User: The target is small ribosomal subunit protein bS6 from Clostridia: MDKYEILYIIRCDVEDDRKNAIVEKFENLVGTLGGTVDTLDKWGLKKFAYEIGKQNEGYYVLMNVTCSKEAQAEIDRQMRNDETILRQMIIKK

The starting minibinder is: SKEKAEKILIIMQEKLKKKKPKKDEEAAEKELLEVAKEVLEELKDIMSFKEALELFLKNFDEFSKVIKKYLGLEIKSKAEFAMILMDAYNQ

Structure prediction before any mutation:
């Protein structure tokens, strides 16, 4: 088990209730994969330095998690396949 | 290595000294992106991008302090910094 930073960006055109559901989905996914969410920080809407996917801003969420290498890889895969996630970055701490 | 991390820090600091703090976060991020592109270009014959990225992140606190000092931009996480560096490399 190692510590990871997971930063992901939700499309700004998703409604607030849906944004909260997405945050809960990935928080629960960490637990389902045997990990722990150590902290979760909703940074909120933030403008991009340049356009991403024809959008100028996105909703940033930072999770600090403790999980296996296999778990973080699965989280990364599910985020890549989720159309509401513009971008994600997972860094081992 | 510590020597390589120090070299990257010196190169980045020299480029940042020519800048003014920005009140607009978007403008500060654009400037950081351009500086990062210049630093990575100077490093390409010395080390791989993967090695440079590892050194940036291992020394995140020092780099974030220098960026705050010269651009007024607060980088809040290693993951955020990694996103910026990846963008600089791919552009």
């Amino acid at each position: 088990m190692d510590k990871y930073e997971i930063l992901y960006i939700i499309r700004c055109d998703v409604e607030d209730d849906r944004k909260n559901a997405i945050v809960e989905k990935f928080e629960n996914l960490v637990g389902t994969l045997g990990g722990t969410v150590d902290t979760l920080d909703k940074w909120g809407l933030k403008k991009f330095a340049y356009e991403i996917g024809k959008q100028n801003e996105g909703y940033y969420v930072l999770m600090n998690v403790t999980c296996s290498k296999e778990a973080q890889a699965e989280i990364d895969r599910q985020m890549r396949n989720d159309e509401t996630i513009l971008r994600q970055m997972i860094i081992k701490k | 290595s510590k020597e390589k991390a120090e070299k990257i820090l010196i190169i980045m600091q020299e480029k940042l000294k020519k800048k003014k703090p920005k009140k607009d976060e978007e403008a500060a991020e654009k400037e950081l992106l351009e500086v990062a592109k210049e630093v990575l270009e100077e490093l390409k014959d010395i080390m791989s991008f993967k090695e440079a990225l590892e050194l940036f992140l291992k020394n995140f606190d020092e780099f974030s302090k220098v960026i705050k000092k010269y651009l007024g931009l607060e980088i809040k996480s290693k993951a955020e910094f990694a996103m910026i560096l990846m963008d600089a490399y791919n552009q």

Model: All structures and outcomes here come from computation, and none has been measured in an experiment.

User: The binder's Met83, in helix 4, lies against the target's Leu7, Ile9, Arg87, Gln88 and Met89. Does Met83 to Tyr strengthen or weaken the predicted complex?

Model: It weakens it greatly, leaving no reliable binding pose. A rigid aromatic ring probably cannot fit where the flexible methionine lies.

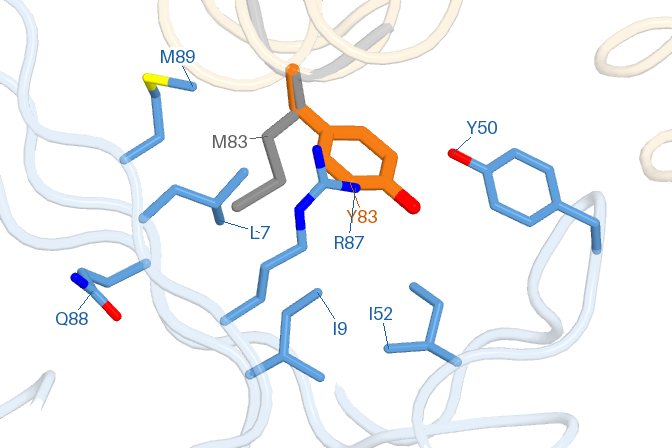
Met83 to Tyr, overlaid on the earlier pose near target Leu7, Ile9 and Met89, with the old side chain gray, the new one orange and target residues blue. Only one of the repeated predictions is pictured each time, with dashes for its possible hydrogen bonds; some don't hold up in repeat predictions, and the text doesn't count them.

User: True or false: with Met83 to Glu, at that same patch, the binder is predicted to bind less well than the starting design.

Model: True, far less well, and its placement is uncertain. Despite the target's nearby Arg87, burying a charge against Leu7 and Ile9 is likely costly.

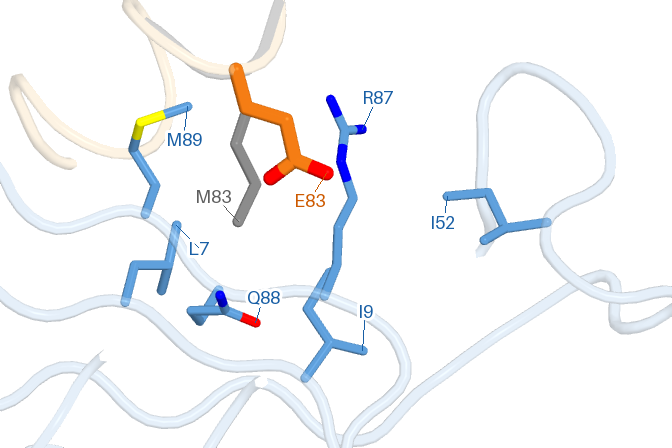
Met83 to Glu, overlaid on the earlier pose near target Leu7, Ile9 and Arg87.

User: The binder's Glu29, in helix 2, forms a salt bridge with target Lys46. Is the Glu29 to Tyr mutant expected to hold on as well as before?

Model: Yes, about as well, so the starting design stays. The tyrosine only grazes target Ala49, and binder Glu80 also loses its bridge to Lys46. These charge pairs seem to contribute little.

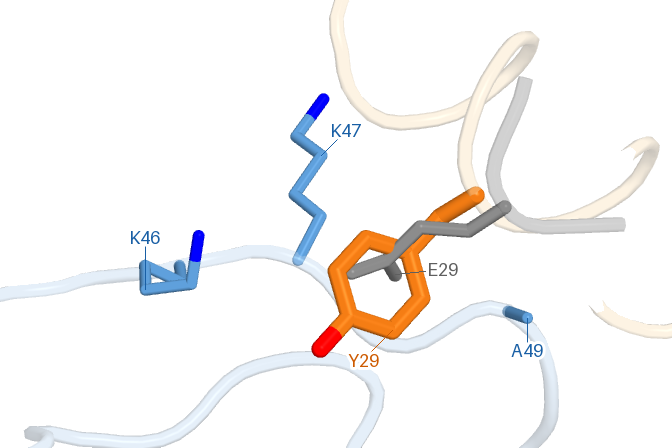
Glu29 to Tyr, with target Lys46, Lys47 and Ala49.

User: The binder's Asp87, in helix 4, rests against and hydrogen-bonds to target Tyr50, and pairs with target Arg87. Does Asp87 to Val strengthen or weaken the modelled complex?

Model: It weakens it severely, and no dependable pose emerges. Valine can form neither polar interaction, and its branched shape may also suit the helix poorly.

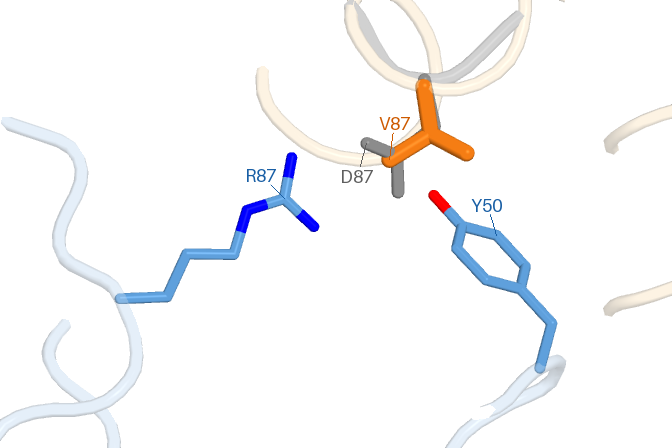
Asp87 to Val, overlaid on the earlier pose beside target Tyr50 and Arg87.

User: The binder's Met86, also in helix 4, makes no lasting contact with the target. True or false: Met86 to Lys lowers predicted binding.

Model: False; predicted binding improves, and this becomes the best design so far. Lys86 lies against target Met89, although binder Glu80 loses its bridge to target Lys46 and binder Met83 leaves target Gln88. Lysine's hydrocarbon stem may cover Met89 while its charged tip stays in water.

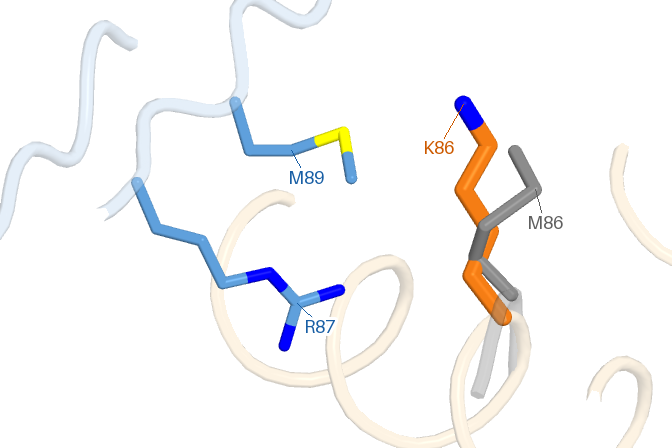
Met86 to Lys, with target Arg87 and Met89.

User: With Lys86 in place, binder Met83 still touches target Leu7, Ile9, Arg87 and Met89. Is the Met83 to Gln mutant predicted to hold on as well?

Model: No, far less well, with no trustworthy pose. Glutamine is close to methionine in size, which suggests that its polar amide is the trouble on this greasy patch.

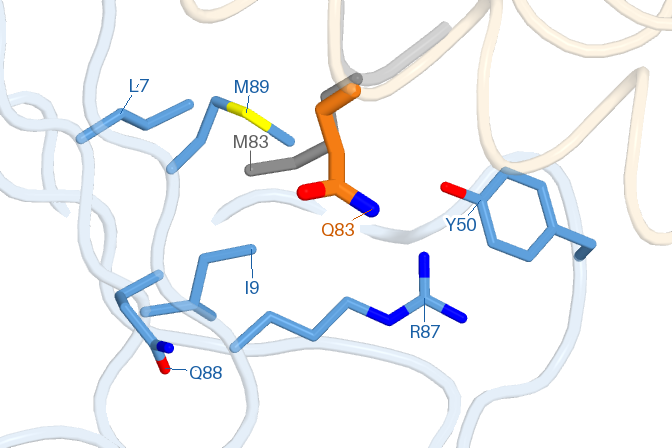
Met83 to Gln, with target Leu7, Ile9, Arg87 and Met89.

User: The binder's Leu33, in helix 2, leans on target Tyr50. Does Leu33 to Ile strengthen or weaken the computed complex?

Model: It strengthens it, so the best design so far now carries Ile33 and Lys86. Ile33 still meets Tyr50, which gains contact with binder Lys30 and a hydrogen bond from binder Glu34, but loses both with binder Asp87. Binder Glu29 also reaches target Ala49. Isoleucine's different branching may seat helix 2 more snugly against this target loop.

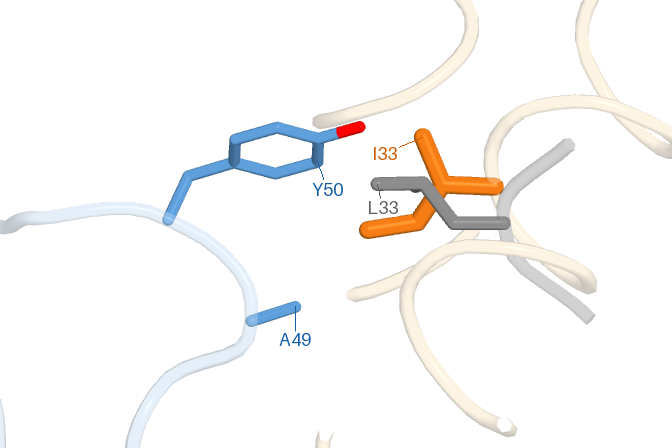
Leu33 to Ile, with target Ala49 and Tyr50.

User: The binder's Ile75 sits in the loop before helix 4, with no consistent target contact. True or false: Ile75 to Met is expected to bind less well than the best design so far.

Model: False; it is expected to bind about as well, and is not kept. Methionine also stays off the target, so this nonpolar swap probably leaves the interface undisturbed.

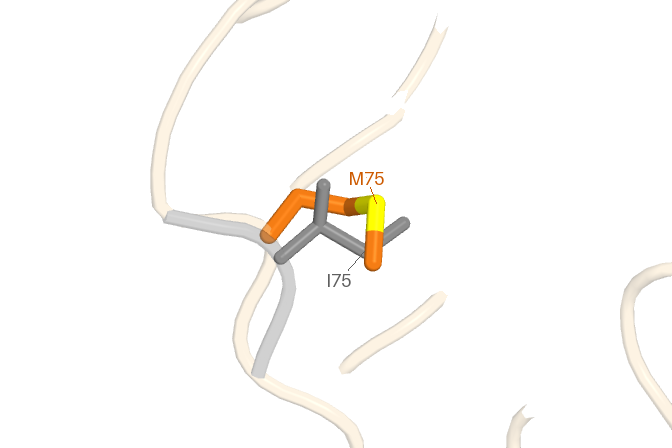
Ile75 to Met, with no target residue close enough to draw.

User: The binder's Tyr70, in helix 3, also lies clear of the target. Does the Tyr70 to His mutant hold on as well in the model?

Model: Yes, about equally, and Tyr70 stays. Histidine does not engage the target either, which likely explains the indifference.

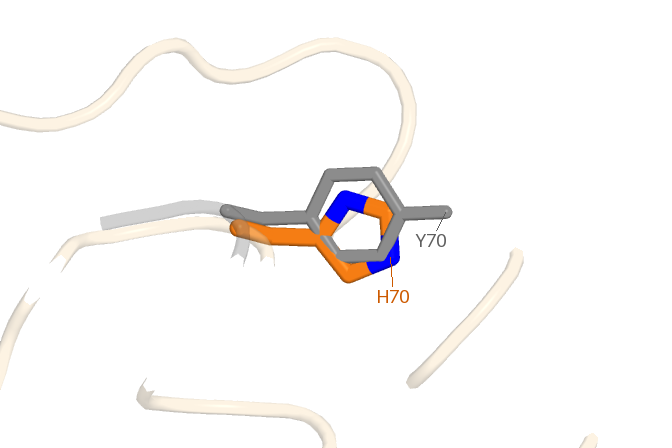
Tyr70 to His, with no target residue within drawing range.

User: The binder's Ser77, in the loop just before helix 4, nestles against target Trp43 and Leu62. Does Ser77 to Leu strengthen or weaken the predicted complex?

Model: It weakens it sharply. Leucine keeps those neighbors and adds target Glu5, but binder Lys76 leaves target Trp43 and binder Ala82 leaves target Ile91. The bridge from binder Glu80 to target Lys46, present again in the best design so far, also goes. The extra bulk probably pries the binder away.

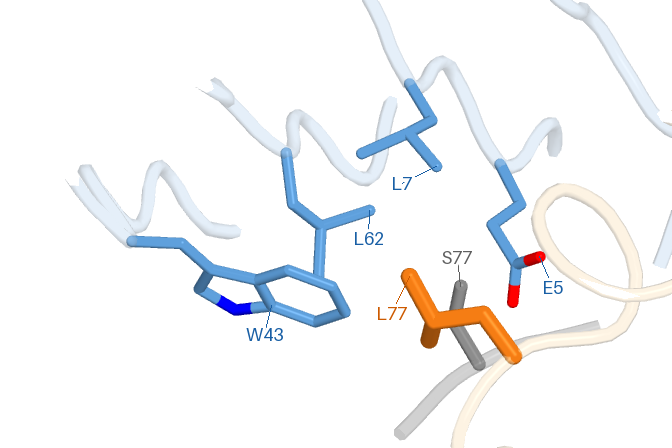
Ser77 to Leu, with target Glu5, Leu7, Trp43 and Leu62.

User: The binder's Glu34, in helix 2, hydrogen-bonds to target Tyr50. True or false: Glu34 to Phe reduces predicted binding.

Model: False; the prediction is about the same, and Glu34 stays. Phenylalanine finds no stable partner on the target, so the lost hydrogen bond appears dispensable.

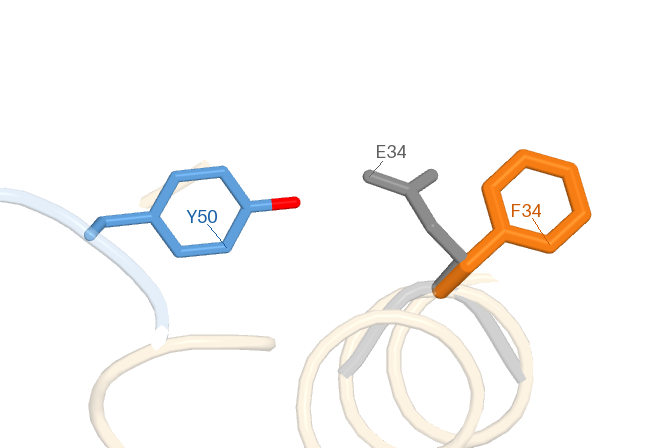
Glu34 to Phe, with target Tyr50.

User: The binder's Ala79, early in helix 4, touches target Leu7 and Met89 and makes a backbone hydrogen bond to target Glu5. Is the Ala79 to Lys mutant predicted to hold on as well?

Model: No, much less well, and the model cannot place it with confidence. A long, charged side chain probably has no room where the helix presses against the target's strands.

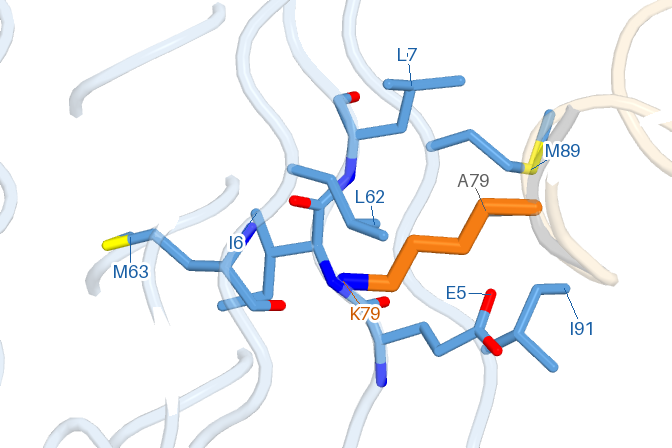
Ala79 to Lys, overlaid on the earlier pose near target Glu5, Leu7 and Met89.

User: Does Ala79 to Ile, at the same spot, strengthen or weaken the modelled complex?

Model: It weakens it greatly. Isoleucine touches target Glu5, Ile6, Leu7, Met89, Ile90 and Ile91, but the backbone hydrogen bonds from binder positions 78 and 79 to Glu5 vanish. Binder Ser77 also leaves target Leu62, and binder Ala82 leaves target Ile91. Even a nonpolar group seems to act as a wedge here.

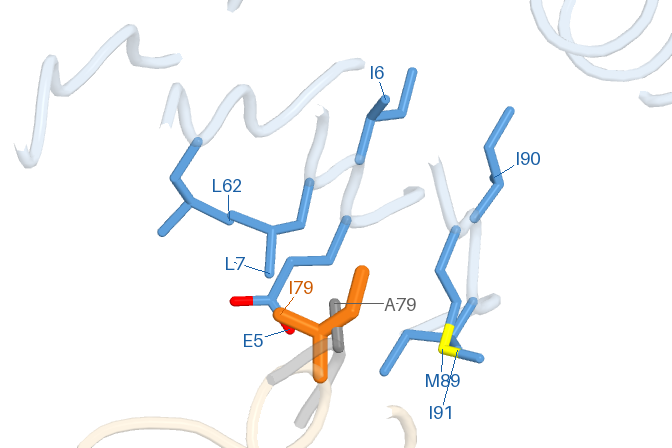
Ala79 to Ile, with target Glu5, Leu7, Met89 and Ile91.

User: True or false: with Ala79 to Asn, again facing target Glu5, Leu7 and Met89, predicted binding falls.

Model: True, it falls a long way. Asparagine hydrogen-bonds to Glu5, including its backbone, and touches target Leu7, Met89 and Ile91. However, binder Lys78 loses its backbone bond to Glu5, and binder Leu57 and Ala82 come off Ile91. New hydrogen bonds apparently cannot repay the crowding.

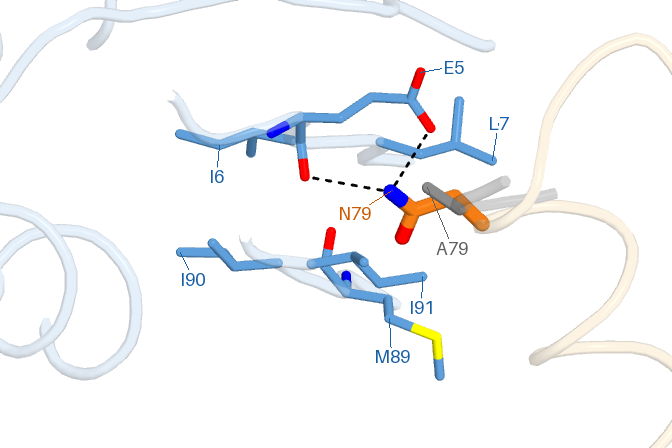
Ala79 to Asn, with target Glu5, Leu7, Met89 and Ile91.

User: Binder Glu34 still has its hydrogen bond to target Tyr50. Is the Glu34 to Lys mutant expected to hold on as well?

Model: Yes, about as well, and the edit is not carried forward. Lysine only brushes Tyr50, which gains a hydrogen bond with binder Gln91. With either charge or an aromatic ring tolerated, position 34 seems undemanding.

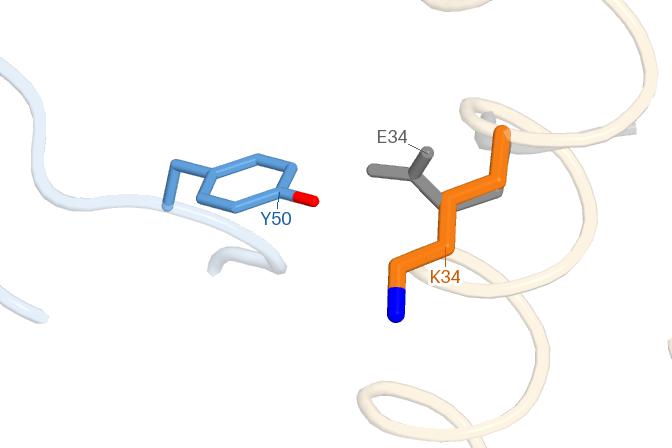
Glu34 to Lys, with target Tyr50.

User: Binder Met83 now touches target Leu7, Ile9, Arg87, Gln88 and Met89, with a backbone hydrogen bond to Arg87. Does Met83 to Ala strengthen or weaken the computed complex?

Model: It weakens it heavily. The backbone bond survives, but the side-chain packing disappears, as does binder Glu80's bridge to target Lys46. Alanine is probably too short to cover the nonpolar patch.

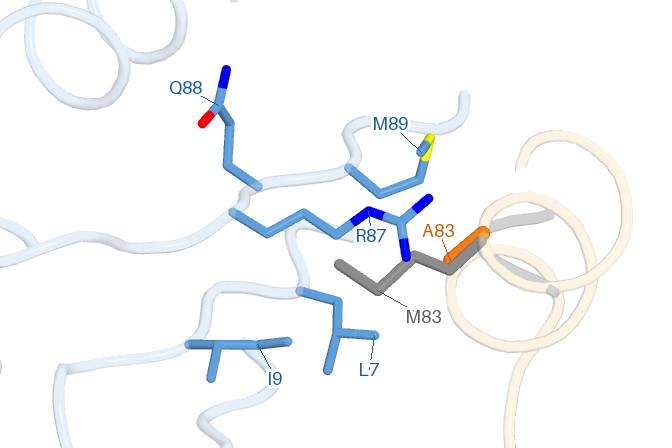
Met83 to Ala, with target Leu7, Ile9, Arg87 and Met89.

User: The binder's Lys30, in helix 2, rests against target Ala49 and Tyr50. True or false: Lys30 to Trp is predicted to bind less well than the best design so far.

Model: True, it is predicted to bind less well. Tryptophan touches the same residues, but Tyr50 loses its hydrogen bond with binder Glu34 and its contact with binder Gln91, returning to binder Asp87. Binder Met83 also loses its backbone bond to target Arg87. The large ring may shift how the target loop sits against the binder.

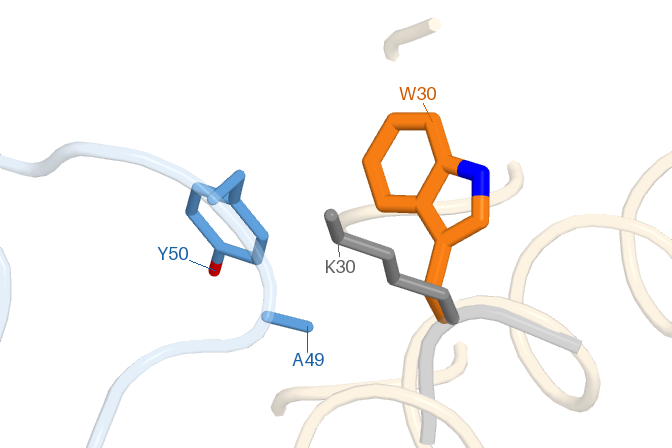
Lys30 to Trp, with target Ala49 and Tyr50.

User: Binder Met83 still spans the patch around target Leu7, Ile9 and Met89. Does the Met83 to Leu mutant hold on as well in the prediction?

Model: Yes, about as well, though Met83 stays. Leucine retains only the contact with Met89, so the contacts do not explain the tolerance. Its similar size and nonpolar character may be enough.

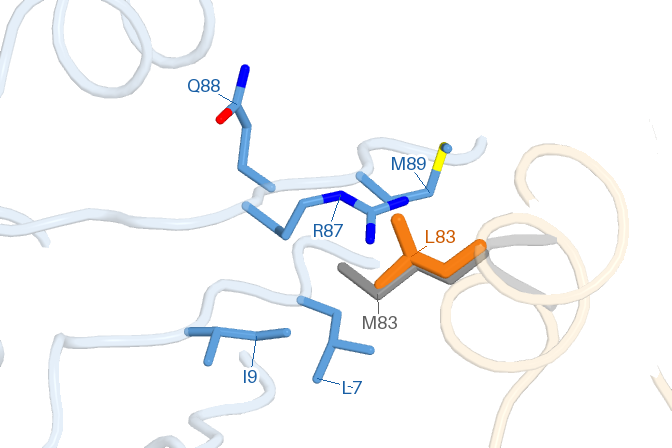
Met83 to Leu, with target Leu7, Ile9, Arg87 and Met89.

User: Binder Ala79 remains against target Leu7 and Met89, backbone-bonded to Glu5. Does Ala79 to Phe strengthen or weaken the predicted complex?

Model: It weakens it drastically, with no credible pose. As with lysine, isoleucine and asparagine, the likely problem is lack of space.

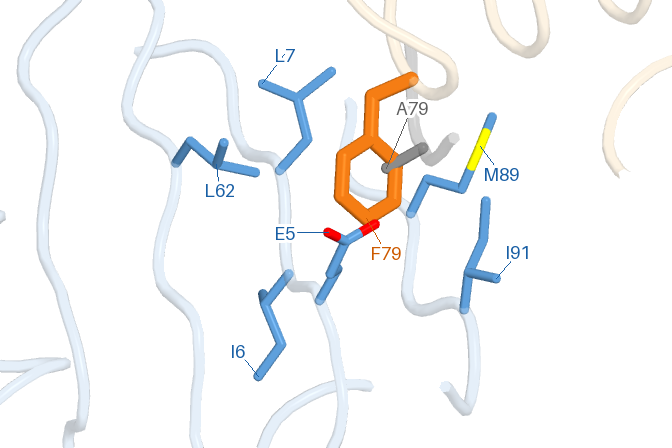
Ala79 to Phe, overlaid on the earlier pose near target Glu5, Leu7 and Met89.

User: Which design comes out best overall?

Model: The one combining Met86 to Lys and Leu33 to Ile. It has a confidently modelled interface and is predicted to bind far better than the start.

Its sequence is: SKEKAEKILIIMQEKLKKKKPKKDEEAAEKELIEVAKEVLEELKDIMSFKEALELFLKNFDEFSKVIKKYLGLEIKSKAEFAMILKDAYNQ

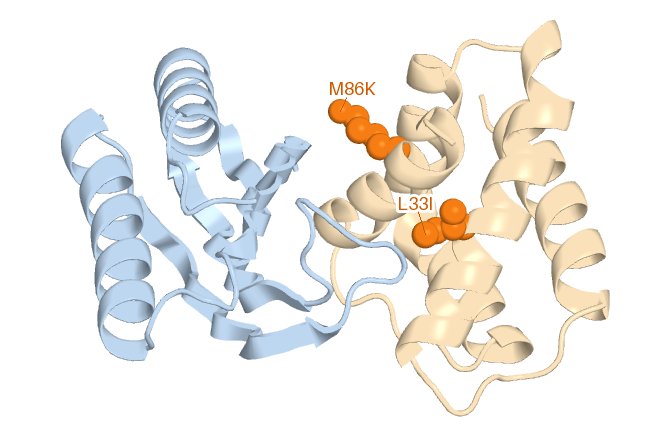
The whole final complex, with the target pale blue, the binder pale orange and the side chains that differ from the start as orange spheres.

User: What does this target want from a binder?

Model: The predictions favor helix 4 lying close against the target's strands at Glu5, Leu7, Ile9, Met89 and Ile91. They favor a tiny alanine at binder position 79, with backbone hydrogen bonds from positions 78 and 79 to target Glu5, and a small serine at 77 beside target Trp43 and Leu62. Binder position 83 does best with a medium-sized nonpolar side chain, methionine or leucine. Lysine is preferred to methionine at 86, and aspartate, paired with target Arg87, to valine at 87.

On helix 2, they favor isoleucine at 33 and lysine at 30 against the target's Ala49 and Tyr50 loop. Binder positions 29, 34, 70 and 75 tolerate the substitutions tried.

They count against extra bulk at binder positions 77 and 79, tryptophan at 30, and polar, charged, aromatic or very short side chains at 83. Extra contacts bring no predicted gain when they come at the cost of helix 4's close fit.